# Redesigning a minibinder for the dehydratase subunit HadC, mutation by mutation

## The target and the starting design

The target is HadC, a subunit of the (3R)-hydroxyacyl-ACP dehydratase from *Dermatophilus congolensis*.

Target sequence: MSSLAALEGQSWPSAAPFEVGREHVRAFARVVGASASVHFDVQAARSAGFEDLVAPVTFVATVAQQSEWLLWGDPQVGIDFHRVVHGEERIEIVRPIVAGDVLSAGLLIERVREVRGNTMLTTRTDLSGADGVRLASVWSMIVVRADEVEGNS

The binder is a single chain of 83 residues.

Starting binder sequence: EEVEIVLVDFEDESFQPPPEPSDSPEAVETFRRNSLLRLRGAQRSLEPAEEELIRKGDVIRFRFRSFSSEEALDKFLERAERE

Computed backbone of the complex, before any changes:
């Protein structure tokens, strides 16, 4: 009987809306090694048809993680974080995120699977713009390893 | 239509659990650092698809994993079970 399995299908409280800043975009682009000028130069982004700096496509994973941490760290959920490893991430970008976007998150605990006492937890975080239109979705699968003393059931 | 990226950031046989205790600042910082390294690897692999997205405005879908195959994942879960 695992409390994690009971969470399947539930929505979870999400982080406050994320306001995408130019320096957020530039700093992230440098760290991940994205090189296109649209990530750094406003005029280049506008010449390419965007309102402002274009975030690298992996940027949304960092935004979704703010909401994922509200789940992973919740004492009522009881995840033993040192037993957590990353399994898989899946991302869908409906349109590029740009500086000036305000992203609202909605997190759903989409699937909970138990395999040999380990729990594979998949969340889906939808990121929407100020008008409520979905701009991206992030599926994150983590593996919570079995507890040696209790086992994960 | 979906770009699949397999990141082998951890060798399966050399993978080590986070430092104890699990809620220490070092363990959290290690997880965050590894997450960023995964994003860096994914971003490098996605660069051609990203260029298409910028040029065409098409929806882009991609996936990346910390395991190289289902067998590697299964072996990792078997080791975790014994611990």
């Amino acid at each position: 009987m695992s409390s994690l399995a009971a969470l399947e299908g539930q929505s979870w409280p999400s982080a406050a809306p994320f306001e995408v800043g130019r320096e957020h975009v530039r700093a992230f682009a440098r760290v991940v090694g994205a090189s296109a000028s649209v990530h750094f130069d406003v005029q280049a982004a506008r010449s390419a048809g965007f309102e402002d700096l274009v975030a690298p496509v992996t940027f949304v994973a960092t935004v979704a993680q703010q909401s994922e941490w509200l789940l992973w760290g919740d004492p009522q959920v009881g995840i033993d974080f040192h037993r957590v490893v990353h399994g898989e991430e899946r991302i869908e970008i409906v349109r590029p995120i740009v500086a000036g976007d305000v992203l609202s998150a909605g997190l759903l605990i989409e699937r909970v699977r138990e395999v040999r006492g380990n729990t594979m937890l998949t969340t889906r975080t939808d990121l929407s713009g100020a008008d409520g239109v979905r701009l991206a979705s992030v599926w994150s699968m983590i593996v919570v390893r079995a507890d040696e003393v209790e086992g994960n059931s | 239509e979906e770009v699949e990226i397999v990141l082998v950031d951890f060798e399966d046989e050399s993978f080590q659990p986070p430092p104890e205790p699990s809620d220490s600042p070092e363990a959290v910082e290690t997880f965050r650092r590894n997450s960023l390294l995964r994003l860096r690897g994914a971003q490098r692999s996605l660069e051609p698809a990203e260029e298409e997205l910028i040029r065409k405005g098409d929806v882009i879908r991609f996936r990346f994993r910390s395991f190289s195959s289902e067998e590697a994942l299964d072996k990792f879960l078997e080791r975790a079970e014994r611990e």

The binder meets HadC through three elements. Its first helix lies over the target's helices, where binder residues F31, L36, L39 and I54 rest against nonpolar groups such as W69, V31, A61 and F50. Its second strand, from I60 to F64, pairs through the backbone with the target strand that holds E89, I91 and I93. Arginines R61, R63 and R65 on that strand face target acids E92 and E88. The second helix adds contacts near target residues V85, R116, N118 and R145.

Each step below compares a changed binder with the baseline, meaning the best design up to that point. All the structures and outcomes here come from computation, not from experiments, so they are predictions, and whether any of these designs really binds is unknown.

## Step 1: R61H + E83H

R61, on the binder's second strand, lay against the target's E92 and formed a salt bridge with it. E83, at the end of the chain, had no lasting contact with the target. With both changed to histidine, predicted binding was essentially unchanged, and the baseline stayed. H61 still rested on E92 but without the salt bridge, while H83 came only marginally near R145. Histidine is mostly uncharged at neutral pH, which probably explains the lost salt bridge; the contacts do not show why that loss cost so little.

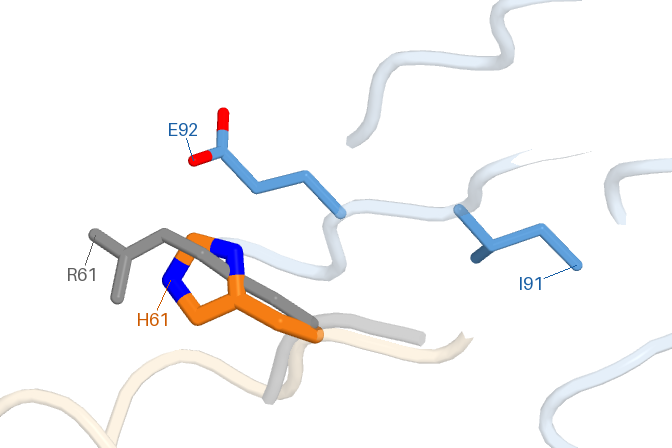
Close-up of R61H, with the old side chain in gray, the new one in orange and target residues I91 and E92 in blue. In every panel, a dashed line is a polar contact in that particular model; a bond that most other predictions lack is treated as absent in the text.

## Step 2: L46M

L46, on the first helix, sat against the target's V57. The calculation put L46M level with the baseline, which was kept. M46 held the same contact with V57. Both side chains are nonpolar and similar in size, so the swap probably changed little in this greasy spot.

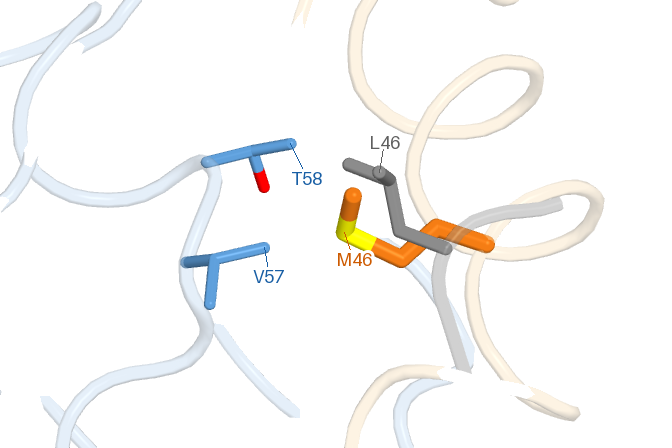
Close-up of L46M, showing target residues V57 and T58.

## Step 3: A42M

A42, also on the first helix, made only slight contact with the target's T58. A42M is predicted to bind far worse, so it was dropped. The binder shifted in its modelled position, and M42 made just glancing contact with T58, A61, E89 and I91. F31 lost its contact with W72, and the binder's S35 lost its hydrogen bond to Q65. Methionine is much bulkier than alanine, and it was probably too large for the space here.

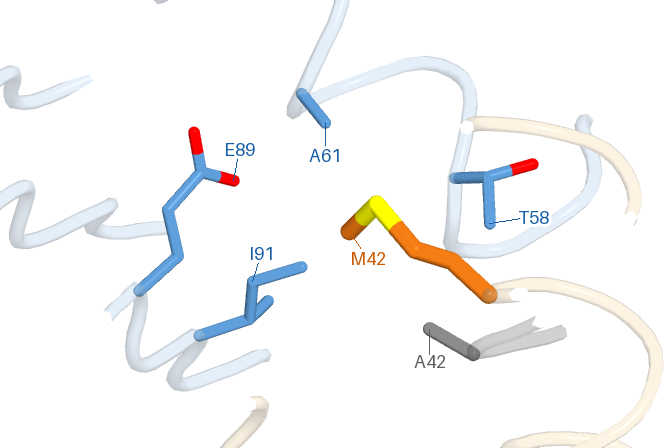
Close-up of A42M, showing target residues T58, A61, E89 and I91.

## Step 4: G57W + S66H

G57 sits in the loop before the second strand and did not touch the target. S66, just after that strand, hydrogen-bonded to the target's H86 and paired through its backbone with G87. Together the mutations were strongly disfavored by the calculation, and neither was kept. H66 retained the backbone pairing but lost the bond to H86, and W57 found no partner on the target. Q43 also lost its hydrogen bond to the backbone of T58, and F64 its contact with H86. The missing bonds fit the result, but a bulky tryptophan in place of glycine could also have disturbed the loop, and the pair cannot be separated.

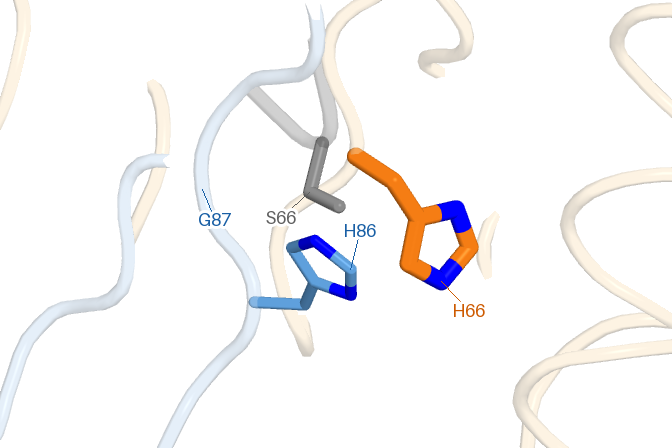
Close-up of S66H, showing target residues H86 and G87.

## Step 5: I54K

I54, near the end of the first helix, rested against the target's F50. I54K came out far behind in the prediction, and the baseline stood. The model did not place K54 reliably, so its new contacts cannot be described. A likely reason is that a charged lysine is a poor replacement for a greasy side chain beside an aromatic ring.

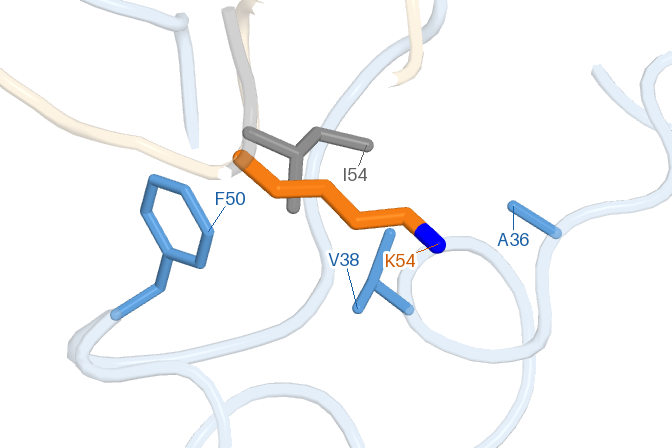
Close-up of I54K, showing target residues A36, V38 and F50.

## Step 6: P19R

P19 lies in the loop leading to the first helix and only just reached the target's H82. P19R is predicted to improve binding, and it became part of the baseline. Yet R19 itself made no lasting contact with HadC. Nearby, F31 gained H86 but lost W69, P18 let go of H82, and L46 let go of V57. These contacts do not explain the gain.

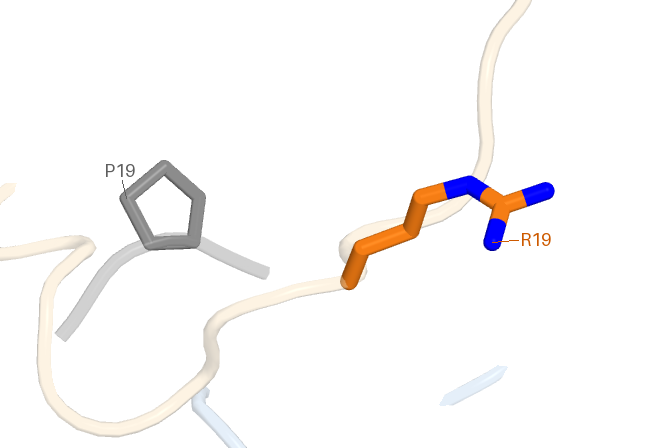
Close-up of P19R, with the old binder laid onto the new pose and no target residue close enough to be drawn.

## Step 7: I60L

I60 opens the second strand, where its backbone paired with that of the target's I93. I60L is predicted to impair binding severely, so isoleucine stayed. L60 lost the backbone pairing and was left with only a light touch on I93. V28 also lost W69, and the binder's S35 lost its bond to Q65. Leucine is as large and as greasy as isoleucine, so the broken pairing is a likelier cause than any change in polarity.

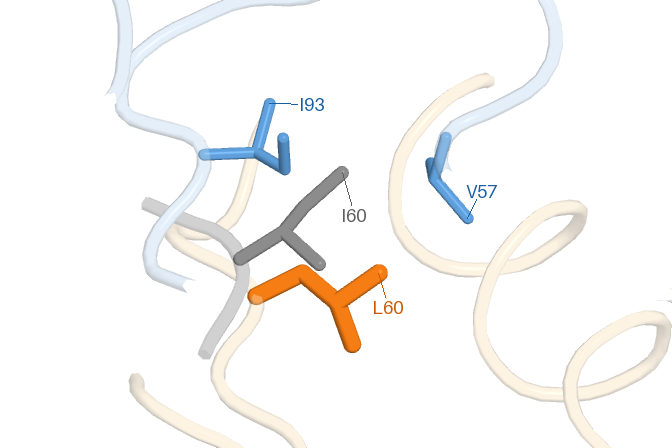
Close-up of I60L, showing target residues V57 and I93.

## Step 8: F62V

F62, in the middle of the same strand, covered the target's V57, T58 and I91 and paired with I91 through its backbone. F62V made no real difference to predicted binding, and the baseline kept its phenylalanine. V62 preserved the backbone pairing but lost the side-chain contacts. Meanwhile L46 and I60 both moved against V57, which may have made up for the smaller side chain.

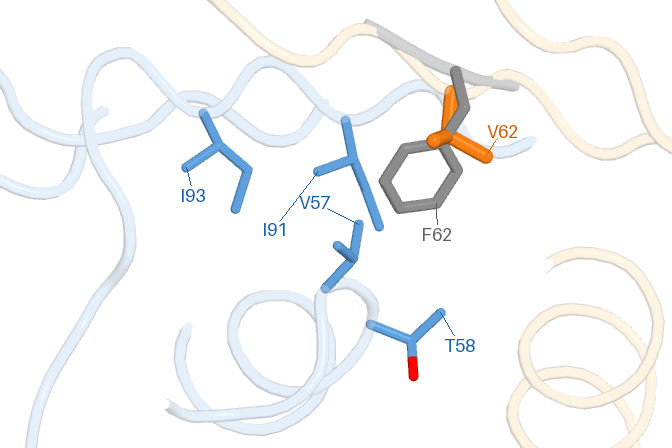
Close-up of F62V, showing target residues V57, T58, I91 and I93.

## Step 9: F10W

F10, in an early loop, came only slightly close to the target's H86. F10W was predicted to be on a par with the baseline and was not adopted. W10 had no lasting target contact, while F31 regained W69 and P21 lost H82. Both residues are large and aromatic, and there was little contact here to lose, which probably accounts for the flat result.

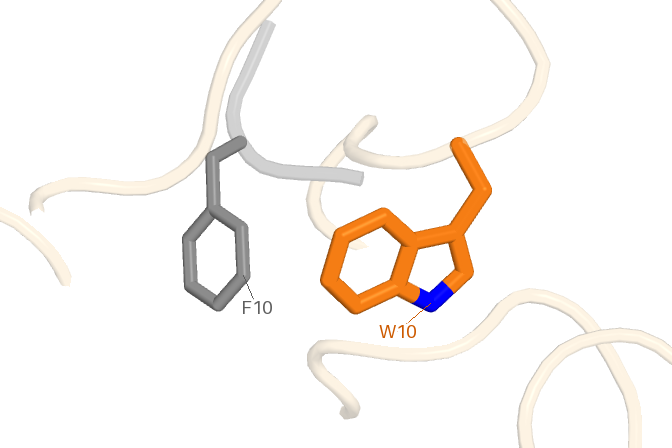
Close-up of F10W, with the old binder laid onto the new pose and no target residue close enough to be drawn.

## Step 10: E47M

E47, on the first helix, hydrogen-bonded to both the side chain and the backbone of the target's S35. With E47M, the prediction barely moved, and glutamate remained. M47 only brushed G33, A34 and S35 of the target. Methionine cannot replace those side-chain hydrogen bonds, so they probably contributed little to the computed binding, or new contacts from F10 to V85 and F31 to W69 offset their loss.

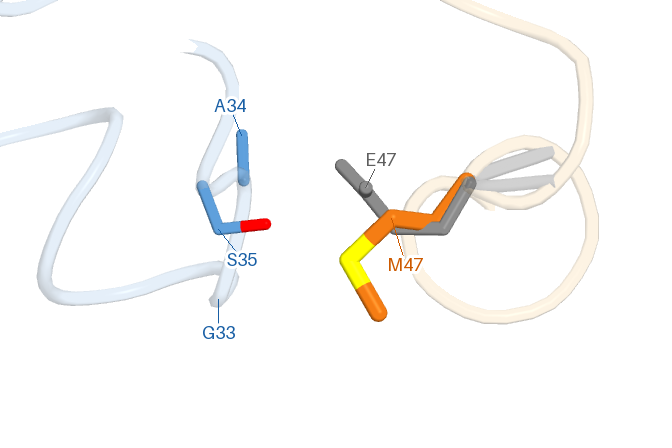
Close-up of E47M, showing target residues G33, A34 and S35.

## Step 11: F31L + L53F

F31, on the first helix, nestled among the target's W72, F81, V84 and H86. L53, near the helix's end, touched nothing on HadC. The double mutant was predicted to match the baseline, so neither mutation was carried forward. L31 kept F81 and gained W69 but lost the other partners, while F53 reached V57, I93, R95 and P96. A loss at one position may have cancelled a gain at the other, but this step alone cannot show that.

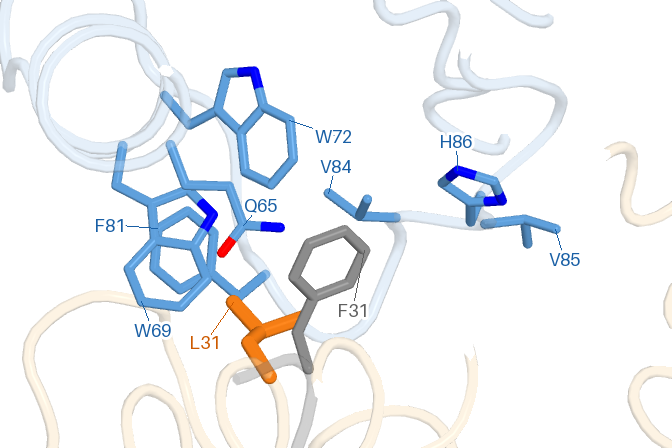
Close-up of F31L, showing target residues Q65, W69, W72, F81, V84, V85 and H86.

## Step 12: L39N + L77T

L39, on the first helix, was set against the target's F28 and A61. L77, on the second helix, leaned on N118. The pair brought a large predicted loss, and both leucines stayed. N39 now met T58 instead of F28 and A61, and T77 made only faint contact with N118 and R145. Polar asparagine probably suits the nonpolar surface around F28 poorly, though the share due to L77T is unknown.

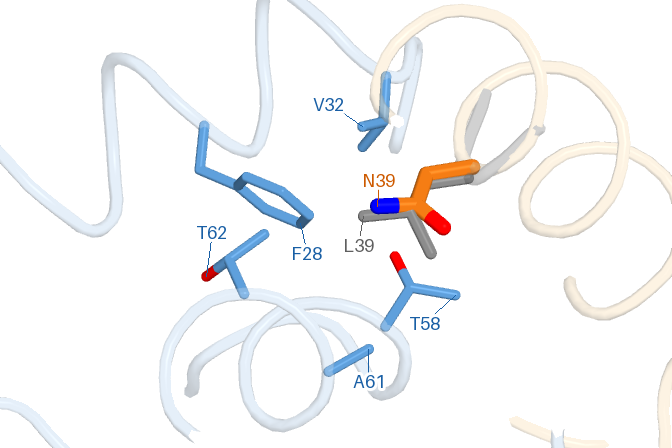
Close-up of L39N, showing target residues F28, V32, T58, A61 and T62.

## Step 13: A80V

A80, on the second helix, lay at the edge of contact with the target's R145. A80V is predicted to bind worse, so alanine was kept. V80 actually sat more firmly against R145, but F31 lost both F81 and H86. The extra bulk may have disturbed the fit elsewhere, though the contacts do not settle the matter.

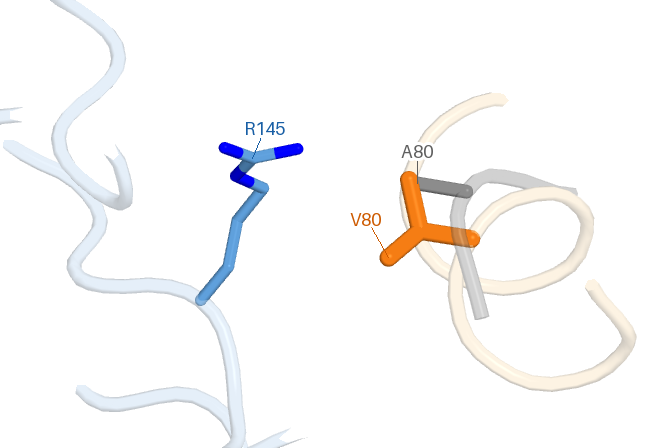
Close-up of A80V, showing target residue R145.

## Step 14: L53F + E78K

L53 still had no target partner. E78, on the second helix, lay along the target's R116 and formed a salt bridge with it. This pair was favored by the calculation, and both mutations joined P19R in the baseline. F53 reached V57, I93, R95 and P96, the same partners as in step 11. K78 stayed beside R116, now with two positive charges close together. The larger aromatic ring at 53 is the more plausible source of the gain, but no variant tested the mutations separately.

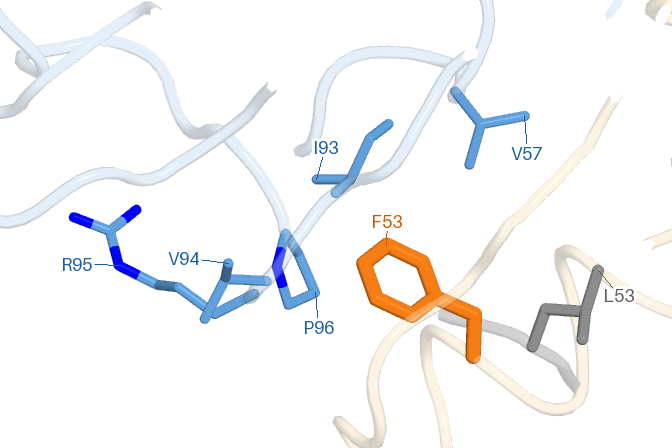
Close-up of L53F, showing target residues V57, I93, V94, R95 and P96.

## Step 15: R61E

R61 again formed its salt bridge with the target's E92. R61E was predicted to bind far worse and was rejected. E61 turned to the target's R90, and the binder's E2 lost its own salt bridge with that residue. Reversing the charge probably cost the attraction to E92 while merely replacing one partner of R90 with another.

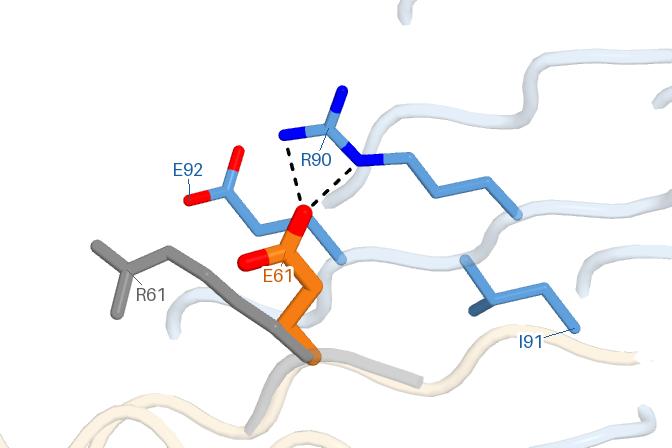
Close-up of R61E, showing target residues R90, I91 and E92.

## Step 16: F67V

F67, in the loop after the second strand, covered the target's G87 and M141. F67V came out behind in the prediction, leaving the baseline in place. V67 had no lasting contact with HadC, and the binder shifted. F10 lost V85, P17 lost R145, and E20 lost a backbone hydrogen bond to H82. Valine is smaller and lacks the aromatic ring, so it probably could not fill the same space.

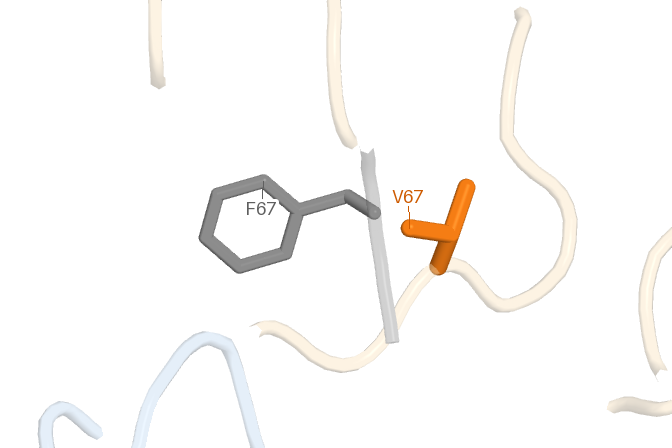
Close-up of F67V, with the old binder laid onto the new pose and no target residue close enough to be drawn.

## The final design

The best design overall carries P19R, L53F and E78K, and it is predicted to bind better than the starting design.

Final binder sequence: EEVEIVLVDFEDESFQPPREPSDSPEAVETFRRNSLLRLRGAQRSLEPAEEEFIRKGDVIRFRFRSFSSEEALDKFLKRAERE

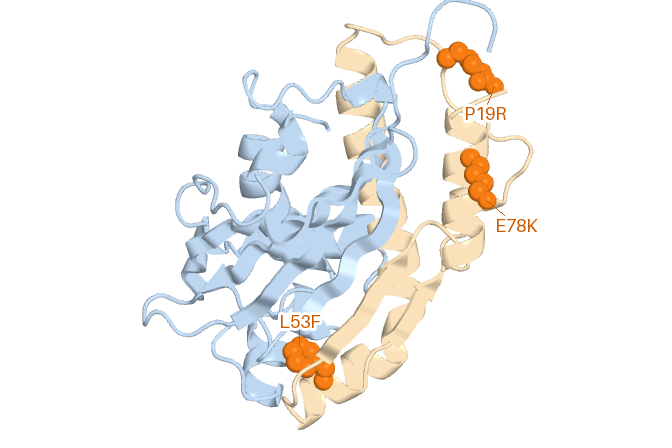
The whole final complex, with the target in pale blue, the binder in pale orange and the side chains that differ from the start as orange spheres.

## What this target wants from a binder

The predictions favor a greasy first helix against HadC's nonpolar helices and loops. Position 54 should stay nonpolar, and position 39 probably should too, although L39N was tested only alongside L77T. Position 46 accepted leucine or methionine, while position 42 favored a small residue. An aromatic at 53 looks useful for reaching V57, I93 and P96, but its benefit was never isolated. F31 has many aromatic neighbors, yet its one replacement was tested only in a pair.

On the second strand, the predictions favor isoleucine at 60, where the backbone pairing with I93 matters. Position 62 tolerated a smaller nonpolar residue. Position 61 faces E92, so a negative charge should be avoided there; arginine suits it, and histidine was tolerated alongside E83H. R63 and R65 face E88 and also look well matched in charge, though neither was tested. Just beyond the strand, phenylalanine was favored over valine at 67. Serine at 66 and glycine at 57 are the safer choices, with the blame for their joint failure unresolved.

On the second helix, alanine was favored over valine at 80. Lysine at 78 came with a winning pair, but its closeness to R116 is no reason to seek like charges there. Arginine at 19 was favored for reasons the contacts do not reveal, while positions 10 and 47 appeared forgiving in the single swaps tried.